A minibinder against an ABM domain-containing protein

A tryptophan lay near the C terminus of the target, an ABM domain-containing protein from Roseobacteraceae, offering a broad aromatic ring at the end of a run of glycines and valines. Mutants of a 74-residue minibinder were tried against this protein, each made from the running best and compared with it. Every structure and every effect on binding was computed, and none was measured.

Target: MFIRRTTYRLKPDIDQPGFERDMRANIRPEAFEGFVSAAHVPNDDGSWTVVALWETKVEAMAALPRIRAEWDKVQHQLTAPPIVETAGVGVWEPG

Starting binder: MPFRPRSLDEAGDIVSVELRFDRERNSYYLELLTEDGELYALPFQSKSQGPALEALADSKQAAVEESLARRRAQ

Here is the predicted structure of the unmutated complex.
């Protein structure tokens, strides 16, 4: 399994449950090899974090151009381009 | 123990997901265990969404378990 984190912020007039439903319809397991699921989580500052789960890192990385294209289609509903994270995950290091 | 940035690109497959709270940063994170026995953290920018994040972690753990079961059945 591989996890990708994406952060986005909706324009004030956009309904988040509707936005989430549309994104789930566009980014479906049937349409993306290896895609398992995504969860949308509200952040304290009003932005949202998407936690996307993939069967393999290879499939997640191979899908990235198509995933970015899906975000581009809805960017007009966002205040800024989404932040798609491919690095920067912290690690617990025992002393 | 401090988090250090590390790319998931170098990680093995995730086999466990658990929600944890980092008292030093006052924030939640997902603790990710890989098949190689390494621990990664995916921090959230949320300190007040514990029940929602717990439900998310449980959902992701269930998905991980289901995926592992499918692979073993091949």
């Amino acid at each position: 399994m591989f996890i990708r984190r994406t952060t986005y912020r909706l324009k004030p007039d956009i309904d988040q449950p509707g936005f989430e439903r549309d994104m789930r319809a566009n980014i479906r397991p049937e349409a993306f090899e290896g895609f398992v699921s995504a969860a949308h989580v509200p952040n304290d500052d009003g932005s949202w974090t998407v936690v996307a789960l993939w069967e393999t890192k290879v499939e997640a990385m191979a899908a990235l151009p198509r995933i970015r294209a899906e975000w581009d289609k809805v960017q007009h509903q966002l205040t800024a381009p989404p932040i798609v994270e491919t690095a920067g995950v912290g690690v617990w290091e025992p002393g | 123990m401090p988090f250090r940035p590390r790319s998931l690109d170098e990680a093995g497959d995730i086999v466990s997901v658990e929600l944890r709270f980092d008292r030093e940063r006052n924030s939640y994170y997902l603790e990710l265990l890989t098949e190689d026995g390494e621990l990664y953290a995916l921090p959230f920018q949320s300190k007040s969404q514990g029940p929602a994040l717990e439900a998310l972690a449980d959902s992701k753990q269930a998905a991980v378990e289901e995926s592992l079961a499918r692979r073993r059945a091949q």

(1) Y29R/E31F altered the second strand of the starting binder, which had no reliable placement on the target and so no assignable contacts. After these mutations, the binder was predicted to bind more loosely. The mutant could not be placed either, leaving no structural explanation, and the starting design was kept.

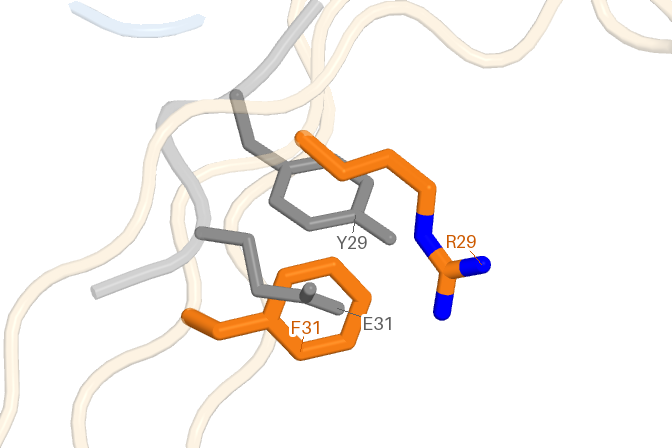
Y29R/E31F, with the old binder laid onto the new pose and no target residue near enough to draw; close-ups show old side chains in gray, new ones in orange and target residues in blue. Throughout, dashed lines are the polar contacts of just the one model drawn; the text counts only contacts that most of the models share.

(2) M1V/S7I/S46H changed three binder loop residues, none with a known partner. Against the running best, the mutant was the weaker binder in the prediction. Its position on the target remained uncertain, so the cause could not be traced.

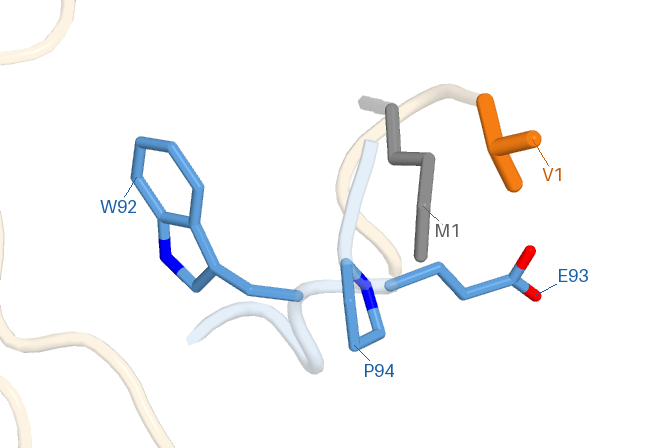
M1V beside target W92, E93 and P94.

(3) Y40W/K60F replaced a tyrosine in the binder's third strand and a lysine in its helix, again without known contacts. The pair seemed to enhance predicted affinity greatly, and the mutant became the running best. A defined pose emerged, in which F60 packed against target I3, V51 and L53, while W40 only grazed target G90 and V91. Exchanging a charge for an aromatic ring over three aliphatic side chains probably allowed nonpolar surface to be buried, although neither mutation was tested alone.

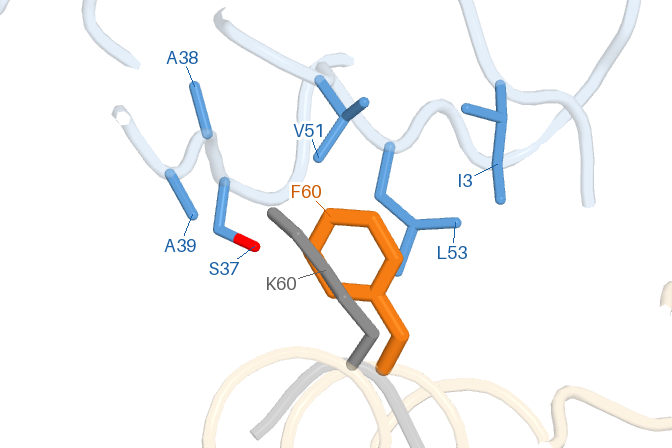
K60F among target I3, S37, A39, V51 and L53.

(4) R6K/Q45E/R71W changed two loop positions and one in the helix. Binder R6 had brushed target A87 through G90, Q45 had packed on target N43 and shared a backbone hydrogen bond with target D44, and R71 had no lasting partner. In the model, the mutant engaged the target less strongly than the running best did. K6 formed a backbone hydrogen bond with target G88, E45 kept the glutamine's contacts and W71 found none, while binder S67 lost target M1. Placing a carboxylate beside target D44 may have been unfavorable.

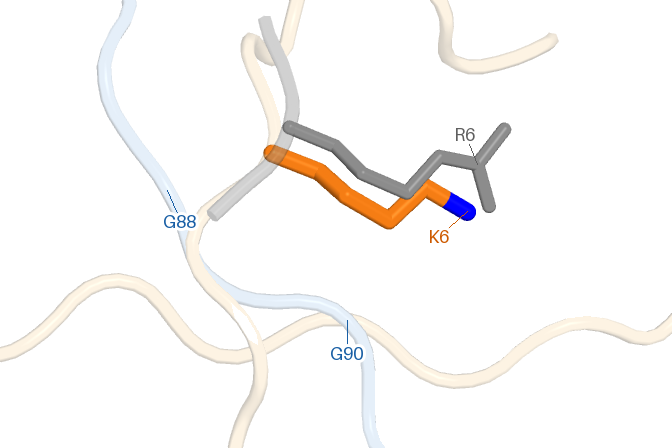
R6K near target G88 and G90.

(5) L32Y/K47R/F60Y enlarged three interface residues. Binder L32, in the second strand, had packed on target I3, K47 in the helix had a backbone-mediated hydrogen bond to target D44, and F60 had covered target I3, V51 and L53. With these mutations, the binder was expected to bind more loosely. Yet R47 added a salt bridge to target D44, Y60 added a hydrogen bond to the backbone of target V51, and binder L8 and W40 gained packing. Y32 only skimmed target I3 and V89. Poorer packing there, or the cost of burying hydroxyl groups, may have outweighed the gains.

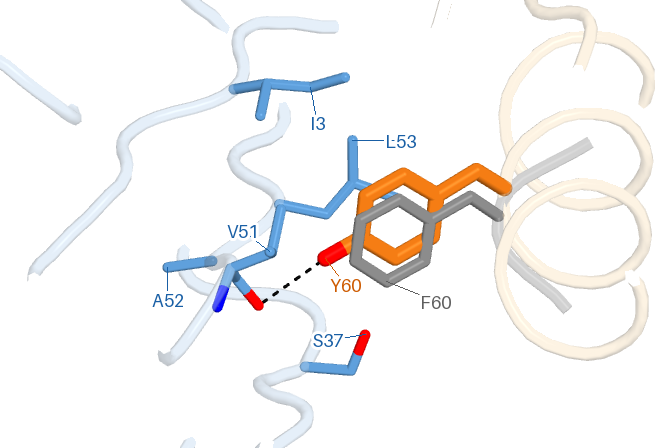
F60Y with target I3, V51, A52 and L53.

(6) R6H/Q45K/L53M revisited binder R6, lightly touching target A87 through G90, and Q45, against target N43 and D44. It also changed binder L53, a helix residue resting on target V41. Compared with the running best, the mutant was computed to bind more weakly. K45 and M53 kept their predecessors' contacts, and H6 brushed target T86 and V89. Binder A41 gained target W92, but binder L8 and Q49 lost their packing on target G88 and V41, respectively, which may have explained the decline.

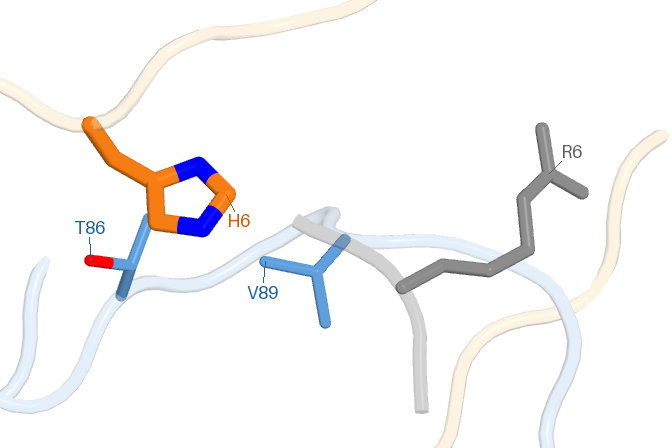
R6H near target T86 and V89, with the old binder laid onto the new pose.

(7) L39I/L42N/K47E altered two leucines of the binder's third strand and a helix lysine. L39 had grazed target V91 and E93, L42 had packed on target R5, and K47 had its hydrogen bond to target D44. The mutations seemed to diminish predicted affinity sharply. No dependable pose remained. Asparagine was probably a poor substitute for leucine against the hydrocarbon stem of an arginine, and E47 may have been repelled by target D44.

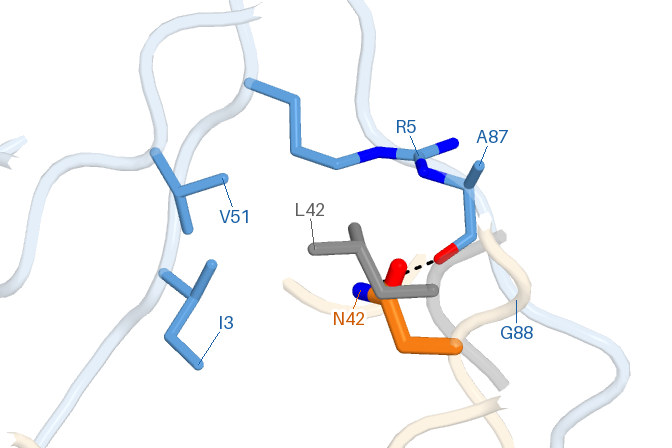
L42N with target I3, R5, V51, A87 and G88.

(8) D9P/E10T/L56D changed two loop residues and one in the helix. Binder D9 had a backbone-mediated hydrogen bond to target K57, which E10 also brushed, and L56 had packed on target A39 and V51. The mutant was modelled as engaging the target far less strongly than the running best did. It could no longer be placed with confidence. Aspartate at 56 would have brought a charge onto a nonpolar surface, while the loop gave up two acids near a target lysine; either could have been costly.

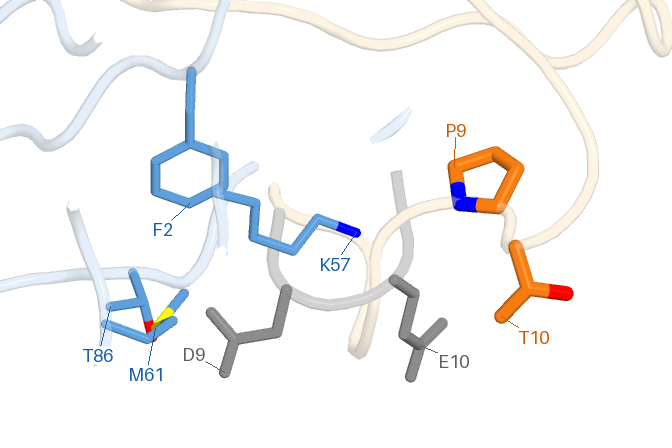
D9P/E10T near target F2, K57, M61 and T86, with the mutant laid onto the earlier design's pose.

(9) F3L/S46E/L56Q replaced binder F3, a loop residue packed on target V91 and W92, along with S46, which grazed target P42 and D44, and L56, over target A39 and V51. After these mutations, the binder was predicted to bind much more loosely. The pose again became uncertain. Glutamine carried no charge, which suggested that polarity itself was unwelcome at 56, though the lost ring at 3 and another acid near target D44 could also have been responsible.

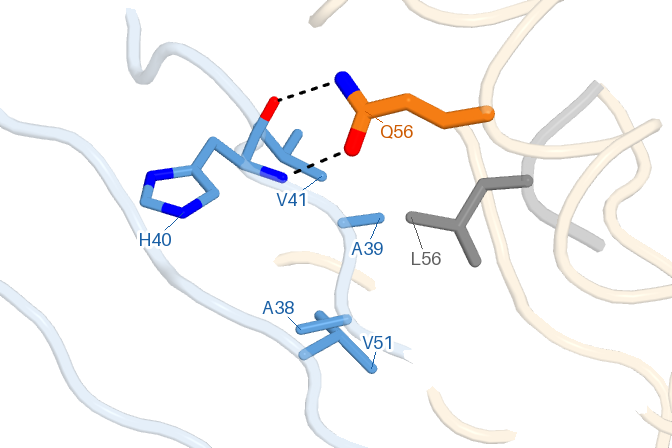
L56Q beside target A39, H40, V41 and V51.

(10) Q49N/F60S/S67H lay along the binder helix, where Q49 had packed on target V41 and P42, F60 on target I3, V51 and L53, and S67 on target M1. Of the mutant and the running best, the mutant was predicted to bind more weakly. H67 reached both M1 and E55 of the target, but the shorter N49 kept only target P42, S60 scarcely reached target L53, and binder L56 lost target A39. Serine probably left the hydrophobic patch largely uncovered.

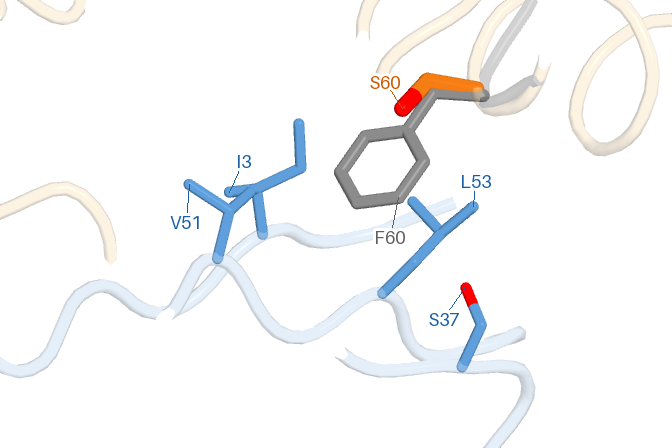
F60S facing target I3, S37, V51 and L53.

(11) F3I/R4I/R6Q reworked the binder's N-terminal loop. F3 had packed on target V91 and W92, R4 had brushed target G90 and W92, and R6 had skimmed target A87 through G90. The mutations seemed to diminish computed affinity. I3 of the binder held no stable contact, and I4 and Q6 touched the target only lightly. Binder L8 lost target G88, and A11 lost a hydrogen bond to target K57. As with F3L, removing the ring may have loosened the loop.

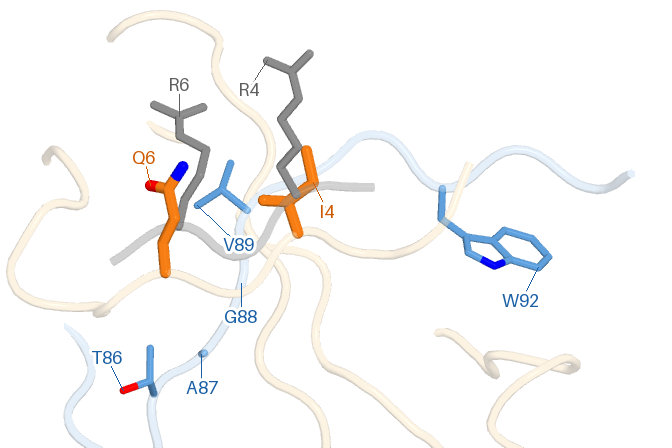
R6Q and R4I with target T86, A87, G88, V89 and W92.

(12) D13I/S67N changed two binder residues near target M1: D13, in a loop, had grazed it, and S67, in the helix, had packed on it. The mutant was expected to engage the target far less strongly than the running best did. Neither new side chain kept a stable contact. Binder Y29 and A41 gained target W92, but L8 lost target G88, and both D9 and A11 lost their hydrogen bonds to target K57. The loop preceding position 13 had possibly shifted away from the target.

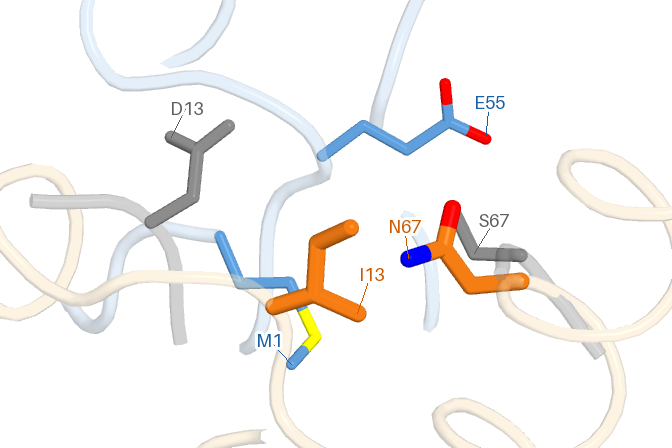
S67N and D13I near target M1 and E55.

(13) P2R/A52E/S67F replaced binder P2 in the N-terminal loop and A52 in the helix, neither in stable contact, together with S67, which rested on target M1. With these mutations, the binder was predicted to bind more tightly, and it became the running best. R2 made a backbone hydrogen bond with target E93, F67 packed on target M1 and E55, and binder Y29 gained target W92. E52 had no lasting partner. A broader nonpolar face at 67 and a tethered N terminus were both plausible contributors.

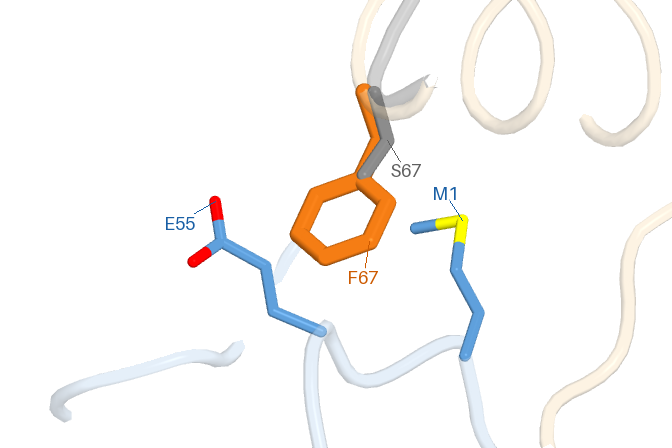
S67F with target M1 and E55.

(14) M1K/F60D put charges in place of binder M1, which had packed on target W92 and E93, and F60, which had covered target I3, V51 and L53. Set against the running best, the mutant bound far more weakly in the calculation. No reliable pose survived. Stripping water from an aspartate on that patch was probably expensive, in keeping with the declines that accompanied serine and tyrosine, though M1K may have shared the blame.

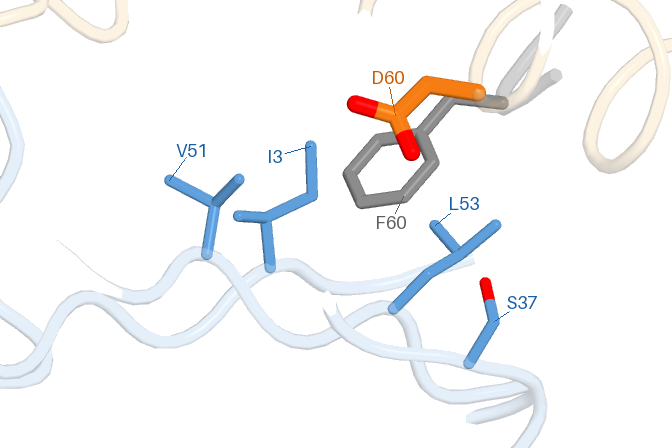
F60D with target I3, S37, V51 and L53, the mutant laid onto the earlier design's pose.

(15) A41P/F67Y altered binder A41, a third-strand residue packed on target W92, and F67, against target M1 and E55. The pair seemed to diminish predicted affinity greatly. Y67 kept both contacts, but P41 only grazed target W92, and binder M1 and Y29 lost it. Binder A11 also lost its bond to target K57, although F3 gained target E93 and P94. Proline, lacking a backbone NH, may have disturbed the strand and the packing around the tryptophan; a cost from the added hydroxyl was not excluded.

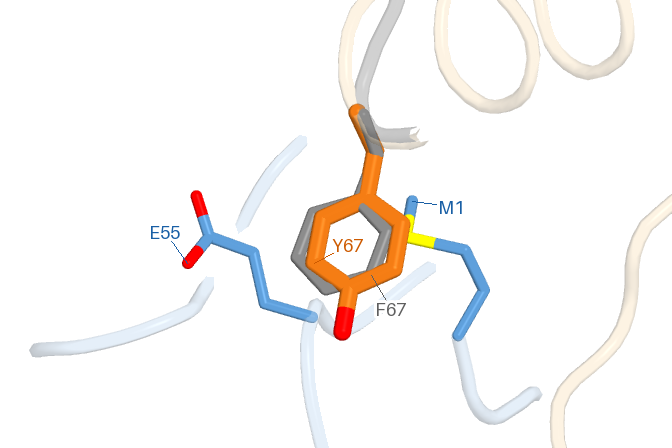
F67Y with target M1 and E55.

(16) R4V/E10D/K47P changed binder R4, which by then packed on target E93 and formed a salt bridge with it, E10, which brushed target K57, and K47, hydrogen-bonded to target D44. In the prediction, the mutant engaged the target more strongly than the running best did, and replaced it. V4 lightly touched target V89 through V91, D10 still brushed target K57, and P47 had no stable contact. Binder R2 took over the salt bridge to target E93, F44 packed on target R5, and S46 bonded to target D44, while Q45 lost its backbone bond to that aspartate and Q49 its packing on target P42. The benefit was probably indirect, with proline perhaps steadying the start of the helix.

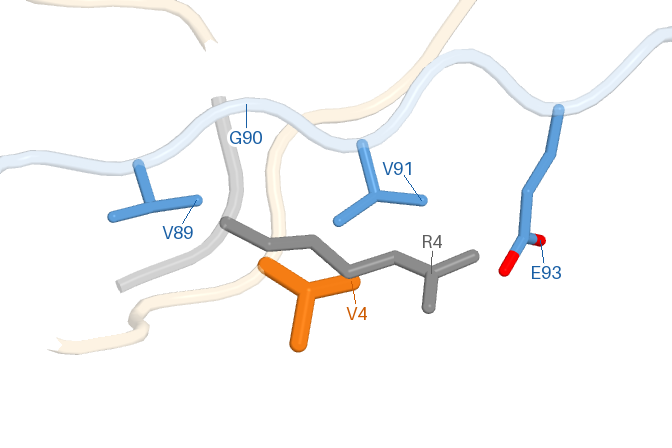
R4V near target V89, G90, V91 and E93.

This last mutant was the best overall, with a confidently modelled interface and far stronger predicted binding than the start. It carried Y40W/K60F, P2R/A52E/S67F and R4V/E10D/K47P.

Final binder: MRFVPRSLDDAGDIVSVELRFDRERNSYYLELLTEDGELWALPFQSPSQGPELEALADSFQAAVEEFLARRRAQ

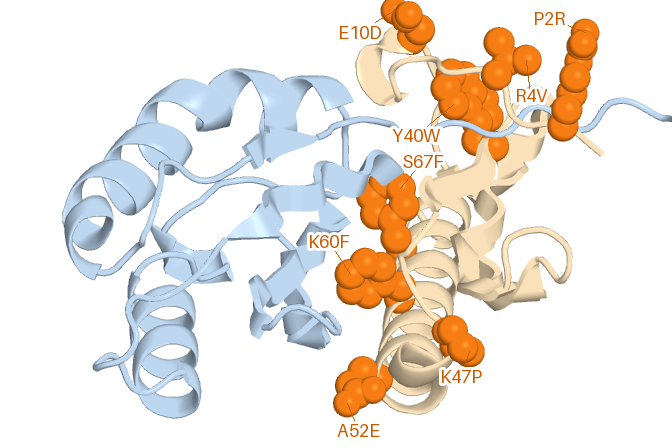
The final complex, with the target in pale blue, the binder in pale orange and side chains that differ from the start as orange spheres.

Because mutations always came in groups, the preferences at single positions remained inferences. The predictions favored a nonpolar helix face on the target's strands: binder F60 over target I3, V51, A52 and L53, L56 over target A39 and V51, and L53 on target V41, with F67 against target M1 and E55. Nearby, they favored binder L32 on target I3, and L42 and F44 on target R5. Along the target's C-terminal stretch, they favored binder F3 and W40 on V89 and binder M1 on W92.

Polar contacts framed this core. Binder I14 and A41 paired their backbones with target M1 and G90, respectively, and D9 and A11 bonded to target K57. Binder R2 and R70 formed salt bridges with target E93 and E55, while the small hydroxyl side chains S46 and S48 bonded to target D44. The predictions disfavored mutants with polar or charged groups at binder positions 42, 56 or 60, acids close to target D44, no ring at position 3, or proline at position 41.